Substitutions in a minibinder against a bacterial four-helix bundle protein

A phenylalanine projected from one helix of the target, a bacterial four-helix bundle protein, amid a nonpolar patch bordered by charged side chains. A 91-residue minibinder was modelled against this site. All structures and binding outcomes here were computed, and none was tested by experiment.

Target sequence: MGQNEKIKMKSEKLQLKEKNDIKARAFNFSLSIIDLLKSLPRDYIYQTLGKQLLRASTSIGANIIEAQAGSSKRDFTNYLYISLKSANETKYWLAILREKSESSLKQDISKLLQECQELGNILGASILTIKGRRNF

Starting binder sequence: MSEDEEFIKGAIEALEELKELAEKFNNPAIVELFLTKLIEVIEIDPDISPKRLILIAKWVLSILKEQPVNPEFLEEFEEFIEELKELEEEQ

Predicted structure:
């Protein structure tokens, strides 16, 4: 029963050719964050941490979309900075949550930390590429 | 009930209606998944700001446009976003 539901959830996730699509990766990351948060105990501490984590993690992808919709390179770069800051904040909340979580969740949180780090690396590299072009 | 609480309640009702509407179209399963996830965002953070919910909904729309979603359903989802924007502006 649990295995079948996990398999079904994986097959229902966003099916894009998205290894090189930061928008899709950020979205799948947020889906994983939502699933983690629903699995947490409902006490005050976890609910408070969860709201902060949800806000920060969903801001990663939402600001990528705003960057892609922007009308100038300055707007694009500014939204990517906001997304990068959101990725760094997300790592902060995940680290705190990991320290407070039972051993069974620590591995799952560590995987999310690694994906969040990779998203941040991509965002940082994108910003640097744009700044390199402007320094001509 | 505060204006933000009424906005959020209305958004959930509209999302539930969109889920029922989506069943009437031949859509990929990802449509119901995304609508469910939007409701879950609100359930996890019932204090979510209207502007933030609209931003996340626009993010969902951008992804759905890259999927084989029924065009009539996409129009209904776009109208949902416009209705949220109108409600947010009235507050």
């Amino acid at each position: 029963m649990g295995q079948n539901e996990k398999i079904k959830m994986k097959s229902e996730k966003l099916q894009l050719k998205e290894k090189n699509d930061i928008k899709a990766r950020a979205f799948n990351f947020s889906l994983s964050i939502i699933d983690l948060l629903k699995s947490l105990p409902r006490d005050y501490i976890y609910q408070t941490l969860g709201k902060q984590l949800l806000r920060a993690s969903t801001s990663i992808g939402a600001n990528i979309i705003e960057a892609q919709a922007g009308s100038s390179k300055r707007d694009f770069t500014n939204y990517l900075y906001i997304s990068l800051k959101s990725a760094n904040e997300t790592k902060y909340w995940l680290a705190i949550l990991r320290e407070k979580s039972e051993s069974s969740l620590k591995q799952d949180i560590s995987k999310l930390l690694q994906e969040c780090q990779e998203l941040g690396n991509i965002l940082g590299a994108s910003i640097l590429t744009i700044k390199g072009r402007r320094n001509f | 009930m505060s204006e933000d609480e009424e906005f959020i309640k209305g958004a959930i009702e509209a999302l539930e209606e969109l889920k029922e509407l989506a069943e009437k179209f031949n859509n990929p399963a990802i449509v119901e998944l995304f609508l469910t996830k939007l409701i879950e965002v609100i359930e996890i953070d019932p204090d979510i700001s209207p502007k933030r919910l609209i931003l996340i909904a626009k993010w969902v729309l951008s992804i759905l446009k890259e999927q084989p979603v029924n065009p009539e359903f996409l129009e209904e989802f776009e109208e949902f976003i416009e209705e949220l924007k109108e409600l947010e502006e009235e507050q």

The binder's second and third helices covered that phenylalanine, target F27, and its surroundings. Each mutant was made from the best design so far, the incumbent, and compared with it. Substitutions always refer to the binder.

The first mutant combined D45→I, in the loop between those helices, with I56→K in helix 3. D45 had rested against target K51, and I56 against target T58. In the predicted comparison, the incumbent had a large advantage. The mutant could not be placed reliably on the target. Removing an acid beside a lysine and putting charge into a packed position were both plausible costs.

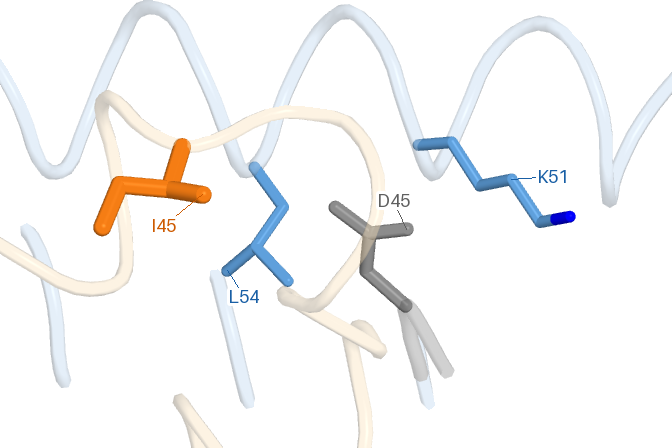
D45→I near target K51 and L54, with the mutant laid onto the earlier pose, the old side chain gray, the new one orange and target residues blue. In every panel, a dashed line is a polar contact in that particular model; the discussion ignores those that don't recur across predictions.

R52→G removed a helix 3 arginine that lay along target R55 and hydrogen-bonded to its backbone and to target T58 and S59. Predicted affinity fell sharply, and no dependable pose emerged. Glycine offers no side chain for these interactions and may also have weakened the helix.

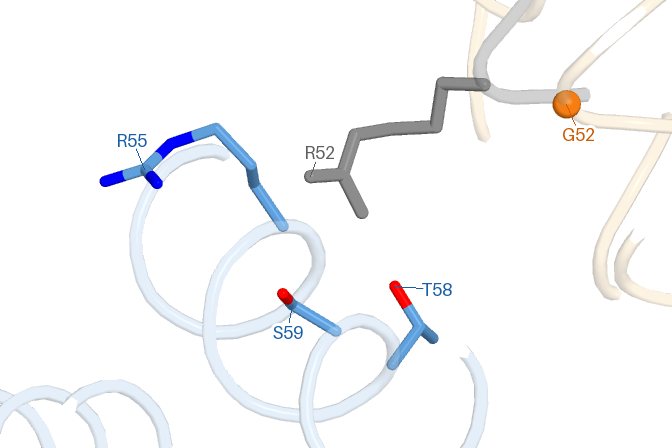
R52→G with target R55, T58 and S59.

F34→R replaced a helix 2 ring that packed against target F27. The binder's modelled hold loosened. Its placement became uncertain, probably because a charged group was poorly suited to this nonpolar patch.

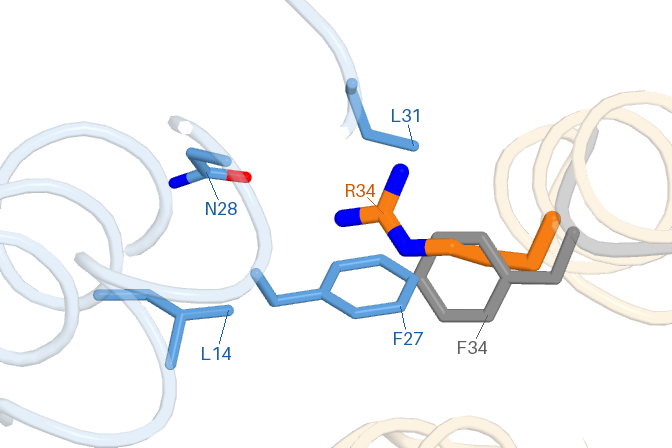
F34→R with target L14, F27, N28 and L31.

D45→I was next paired with W59→S. D45 had touched target K51, while W59 in helix 3 spread across target A26, F27, S30, T58, G61, A62 and I65. The predicted interaction suffered badly, leaving no credible pose. Serine may have supplied too little nonpolar surface, but D45→I, shared with the first mutant, could equally have been responsible.

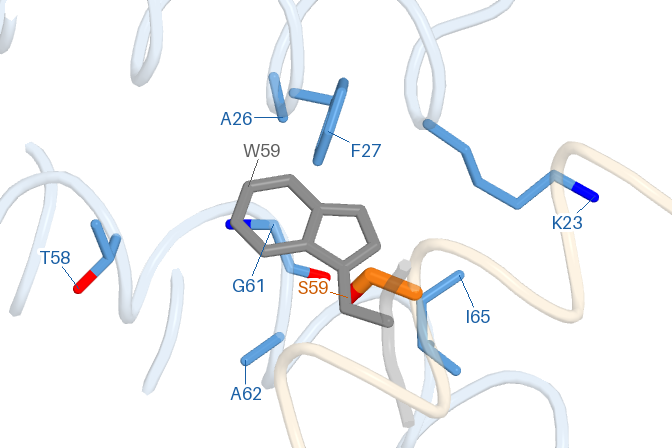
W59→S with target A26, F27, T58, G61, A62 and I65.

K58→N altered the helix 3 lysine that formed a salt bridge with target E66. Computed affinity appeared far lower than the incumbent's. The binding mode was unresolved, but a short, neutral asparagine could not have kept the ion pair, which suggested that this charge helped anchor the helix.

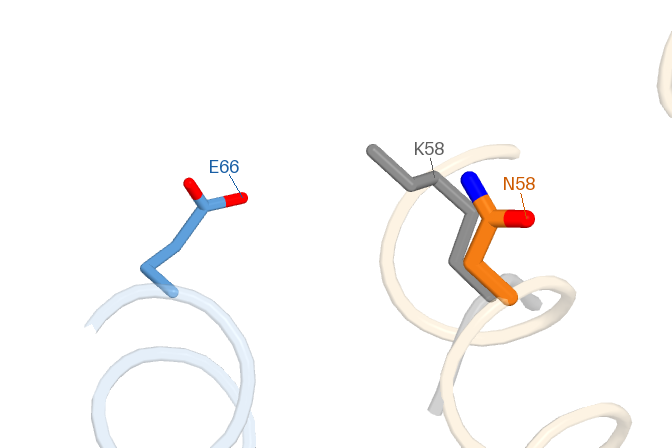
K58→N with target E66.

I30→Y changed a helix 2 residue that only grazed target E12 and Q15. The prediction gave the mutant a large advantage, and it became the incumbent. The tyrosine made no persistent contact with the target, so contacts did not explain the gain; an effect on the binder's own packing was possible.

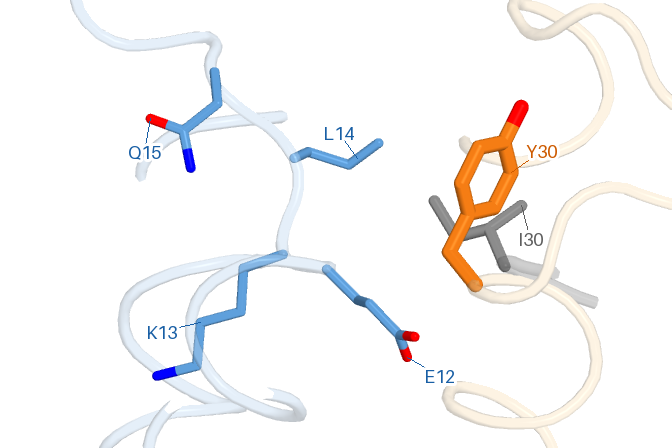
I30→Y with target E12, K13, L14 and Q15.

L55→K replaced a helix 3 leucine lying against target A62 and E66. Predicted affinity dropped steeply, and the mutant had no well-defined pose. Although a lysine might have paired with the glutamate, the position apparently needed leucine's branched, nonpolar shape.

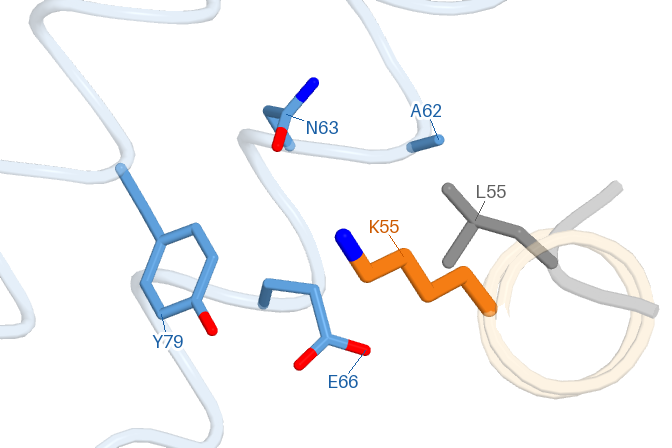
L55→K with target A62, N63, E66 and Y79.

F34→N was made where the ring now touched both target L14 and F27. The modelled hold became much looser. Asparagine still reached F27 but not L14, and binder I56 lost contact with target T58. A small polar amide was probably a poor cover for this hydrophobic surface.

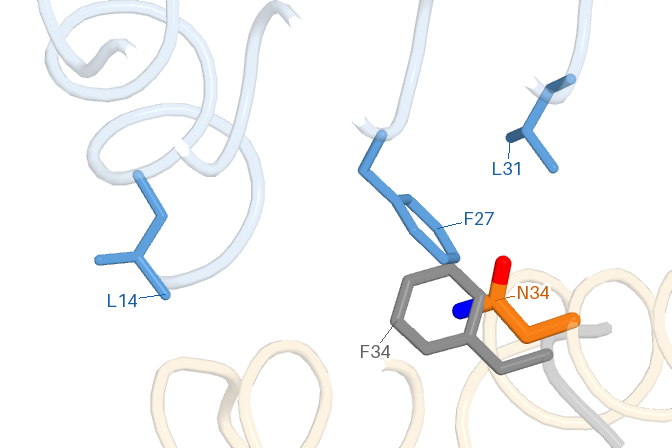
F34→N with target L14, F27 and L31.

F34→L put an aliphatic side chain in place of the same ring against target L14 and F27. The predicted interaction suffered. Leucine kept the F27 contact and lost L14. Hydrophobicity alone thus seemed insufficient, with the ring's size or flat face also contributing.

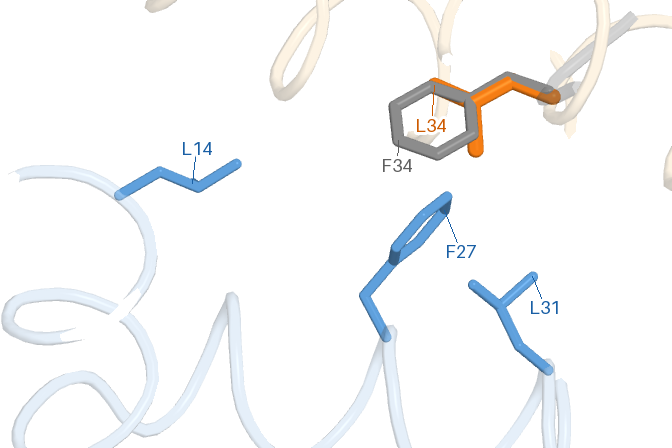
F34→L with target L14, F27 and L31.

R52→Q was combined with L55→K. The arginine had engaged target R55 and S59, and the leucine target A62 and E66. Affinity was predicted to be far below the incumbent's, with no trustworthy pose. Because L55→K had been similarly damaging alone, little could be concluded about the glutamine.

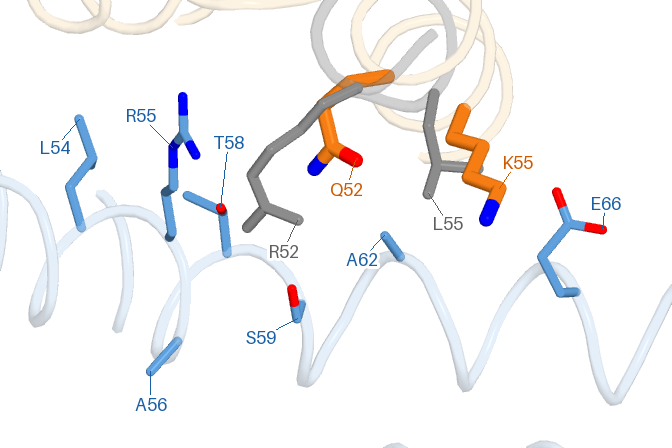
R52→Q and L55→K with target R55, T58, S59, A62 and E66.

W59→T shrank the tryptophan that spanned the target from A26 and F27 to I65. The computed advantage went to the mutant, which was carried forward. Threonine touched only target F27 and I65, and binder F34 lost target L14. The tryptophan's broad footprint was therefore dispensable, and its bulk may have hindered the seating of the helix.

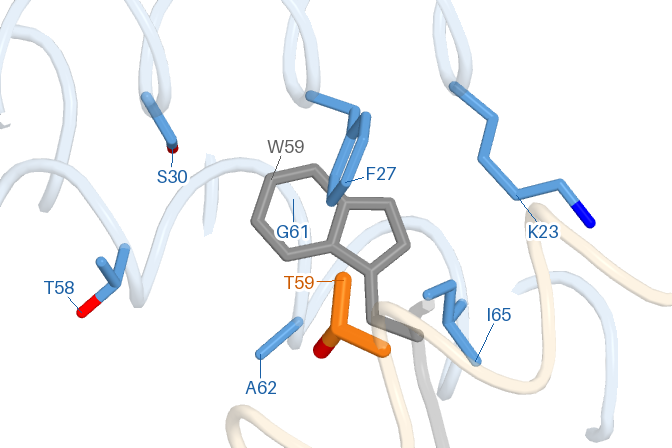
W59→T with target F27, S30, T58, G61, A62 and I65.

R52→H and E66→D were introduced together in helix 3. R52 then hydrogen-bonded to target S59, and binder E66 formed a salt bridge with target K23 close to the acidic target D21. Predicted affinity rose, and both substitutions entered the incumbent. Histidine packed against target R55 and S59 and hydrogen-bonded to target T58. Aspartate kept both of the glutamate's neighbours, while binder T59 lost target F27. A largely neutral ring may have suited the vicinity of R55 better than another positive charge, although neither substitution was tested alone.

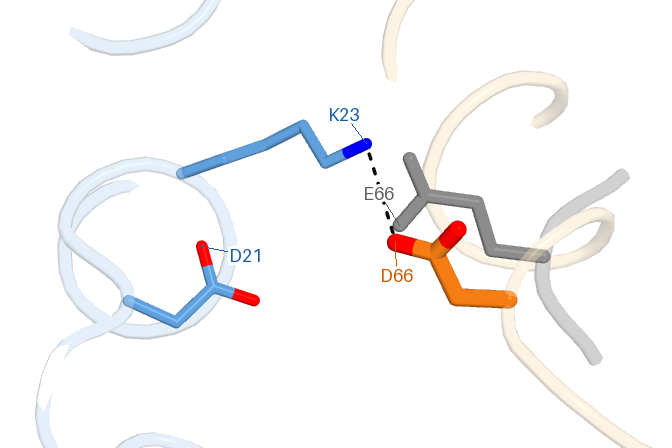
E66→D with target D21 and K23.

K37→M in helix 2 was paired with L55→M. K37 had lain across target L31 and I34 and formed a salt bridge with target D35; L55 had touched target E66. The modelled hold loosened greatly. M37 kept the nonpolar contacts and added target F27 but gave up the salt bridge, and M55 shifted to target A62. Target K38 also switched its ion pair from binder E43 to binder E40. Either the missing charge or the loss of leucine's shape could have outweighed the added packing.

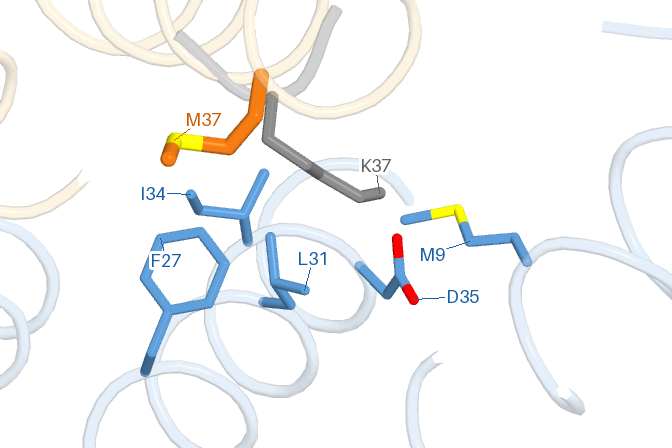
K37→M with target F27, L31, I34 and D35.

F34→L was revisited together with D66→E. The ring now rested on target F27 and L31, and the aspartate paired with target K23 near target D21. The computed interaction suffered. Leucine retained both contacts, and glutamate kept the salt bridge while clearing D21. Target F27 gained binder T59 as a partner but lost binder V60. The result resembled that of F34→L alone, so the missing ring was a likely cause, and the effect of the longer acid remained unclear.

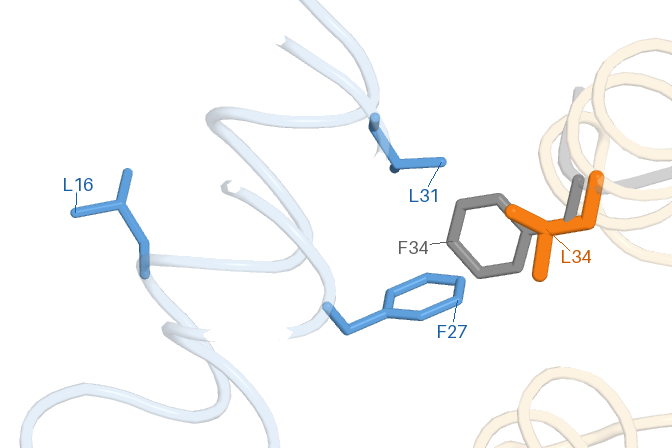
F34→L with target L16, F27 and L31.

T59→F enlarged a threonine whose only remaining partner was target I65. Predicted affinity seemed about the same, and T59 was retained. Phenylalanine reached target A26, F27, G61 and A62 as well as I65. The position evidently had room for a ring smaller than tryptophan's, but the wider contact brought no net benefit.

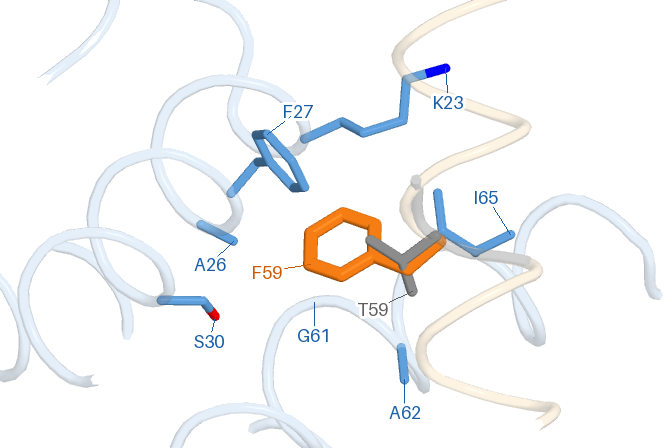
T59→F with target A26, F27, G61, A62 and I65.

Y30→H exchanged the tyrosine, which just brushed target Q15, for a smaller ring. The predicted comparison was essentially a tie, and Y30 stayed. Histidine had no lasting target contact, although binder L55 regained target A62 and binder T59 regained target F27. Either ring appeared to serve, consistent with an indirect role.

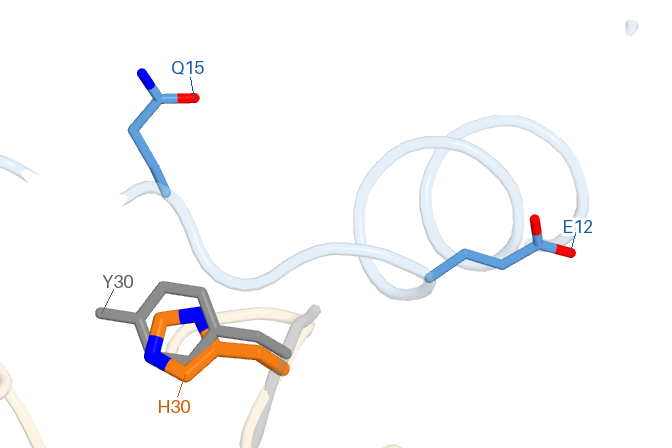
Y30→H with target E12 and Q15.

E40→L replaced a helix 2 glutamate that lay against target K38 and near the like charge of target D35. Predicted affinity fell sharply, and the mutant could not be positioned with confidence. Any relief of repulsion from D35 was presumably outweighed by losing an acid beside K38.

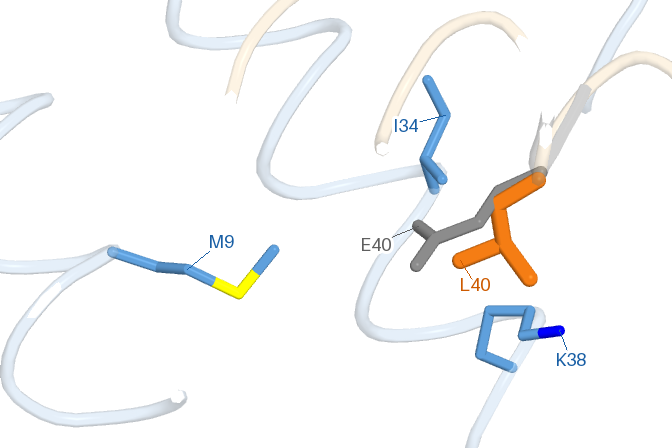
E40→L near target M9, I34 and K38, with the mutant laid onto the earlier pose.

E40→I placed a β-branched side chain at the same site by target D35 and K38. The modelled hold was much weaker, again without a reliable pose. The agreement between leucine and isoleucine pointed to a need for charge or polarity rather than a problem with one shape.

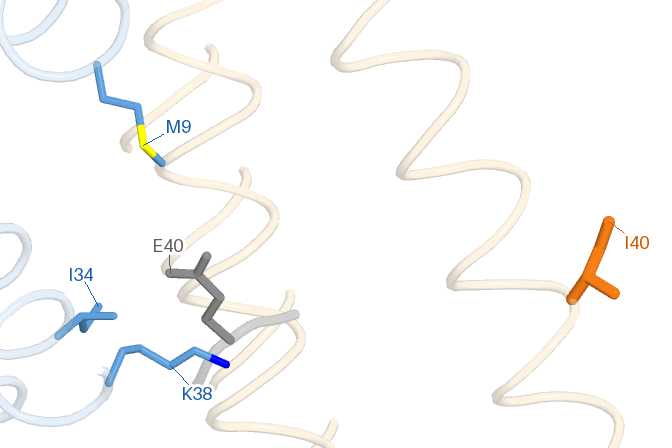
E40→I near target M9, I34 and K38, with the mutant laid onto the earlier pose.

The best design overall carried I30→Y, R52→H, W59→T and E66→D. It was predicted to bind far better than the starting design, through a confidently modelled interface.

Final binder sequence: MSEDEEFIKGAIEALEELKELAEKFNNPAYVELFLTKLIEVIEIDPDISPKHLILIAKTVLSILKDQPVNPEFLEEFEEFIEELKELEEEQ

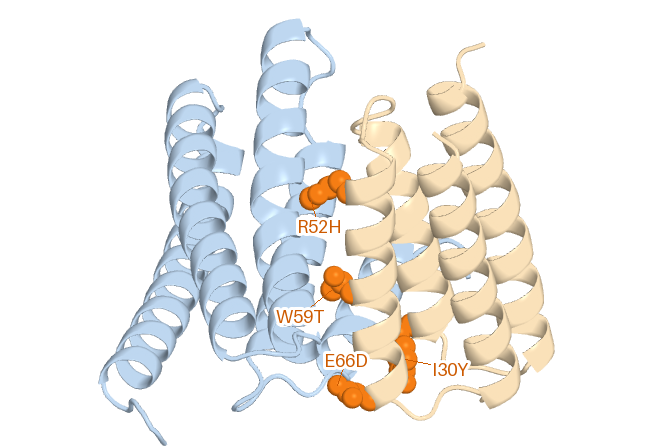
The final complex, with the target pale blue, the binder pale orange and the side chains that differ from the start as orange spheres.

The predictions favored a nonpolar centre with matched charges around it. Against target F27 and L31, binder position 34 did best as phenylalanine, ahead of leucine, arginine and asparagine. Binder V60 and I63 also covered F27, and V41 and I44 covered target I34 and L54, though these were never varied. Leucine was preferred at binder position 55, and histidine at 52 suited target R55, T58 and S59 when accompanied by D66. Threonine or phenylalanine served at 59, with threonine ahead of tryptophan, and tyrosine or histidine served at 30 despite scarcely meeting the target.

At the rim, the predictions favored binder K58 opposite target E66 and binder E40 beside target K38. The best design also kept binder K37, D47 and D66 paired with target D35, K51 and K23, respectively, although the need for those charges was not isolated. The changes to avoid were glycine at 52, lysine at 55, polar or charged residues at 34, and loss of the rim charges at 40 and 58. Additional packing was not in itself a sign of higher predicted affinity.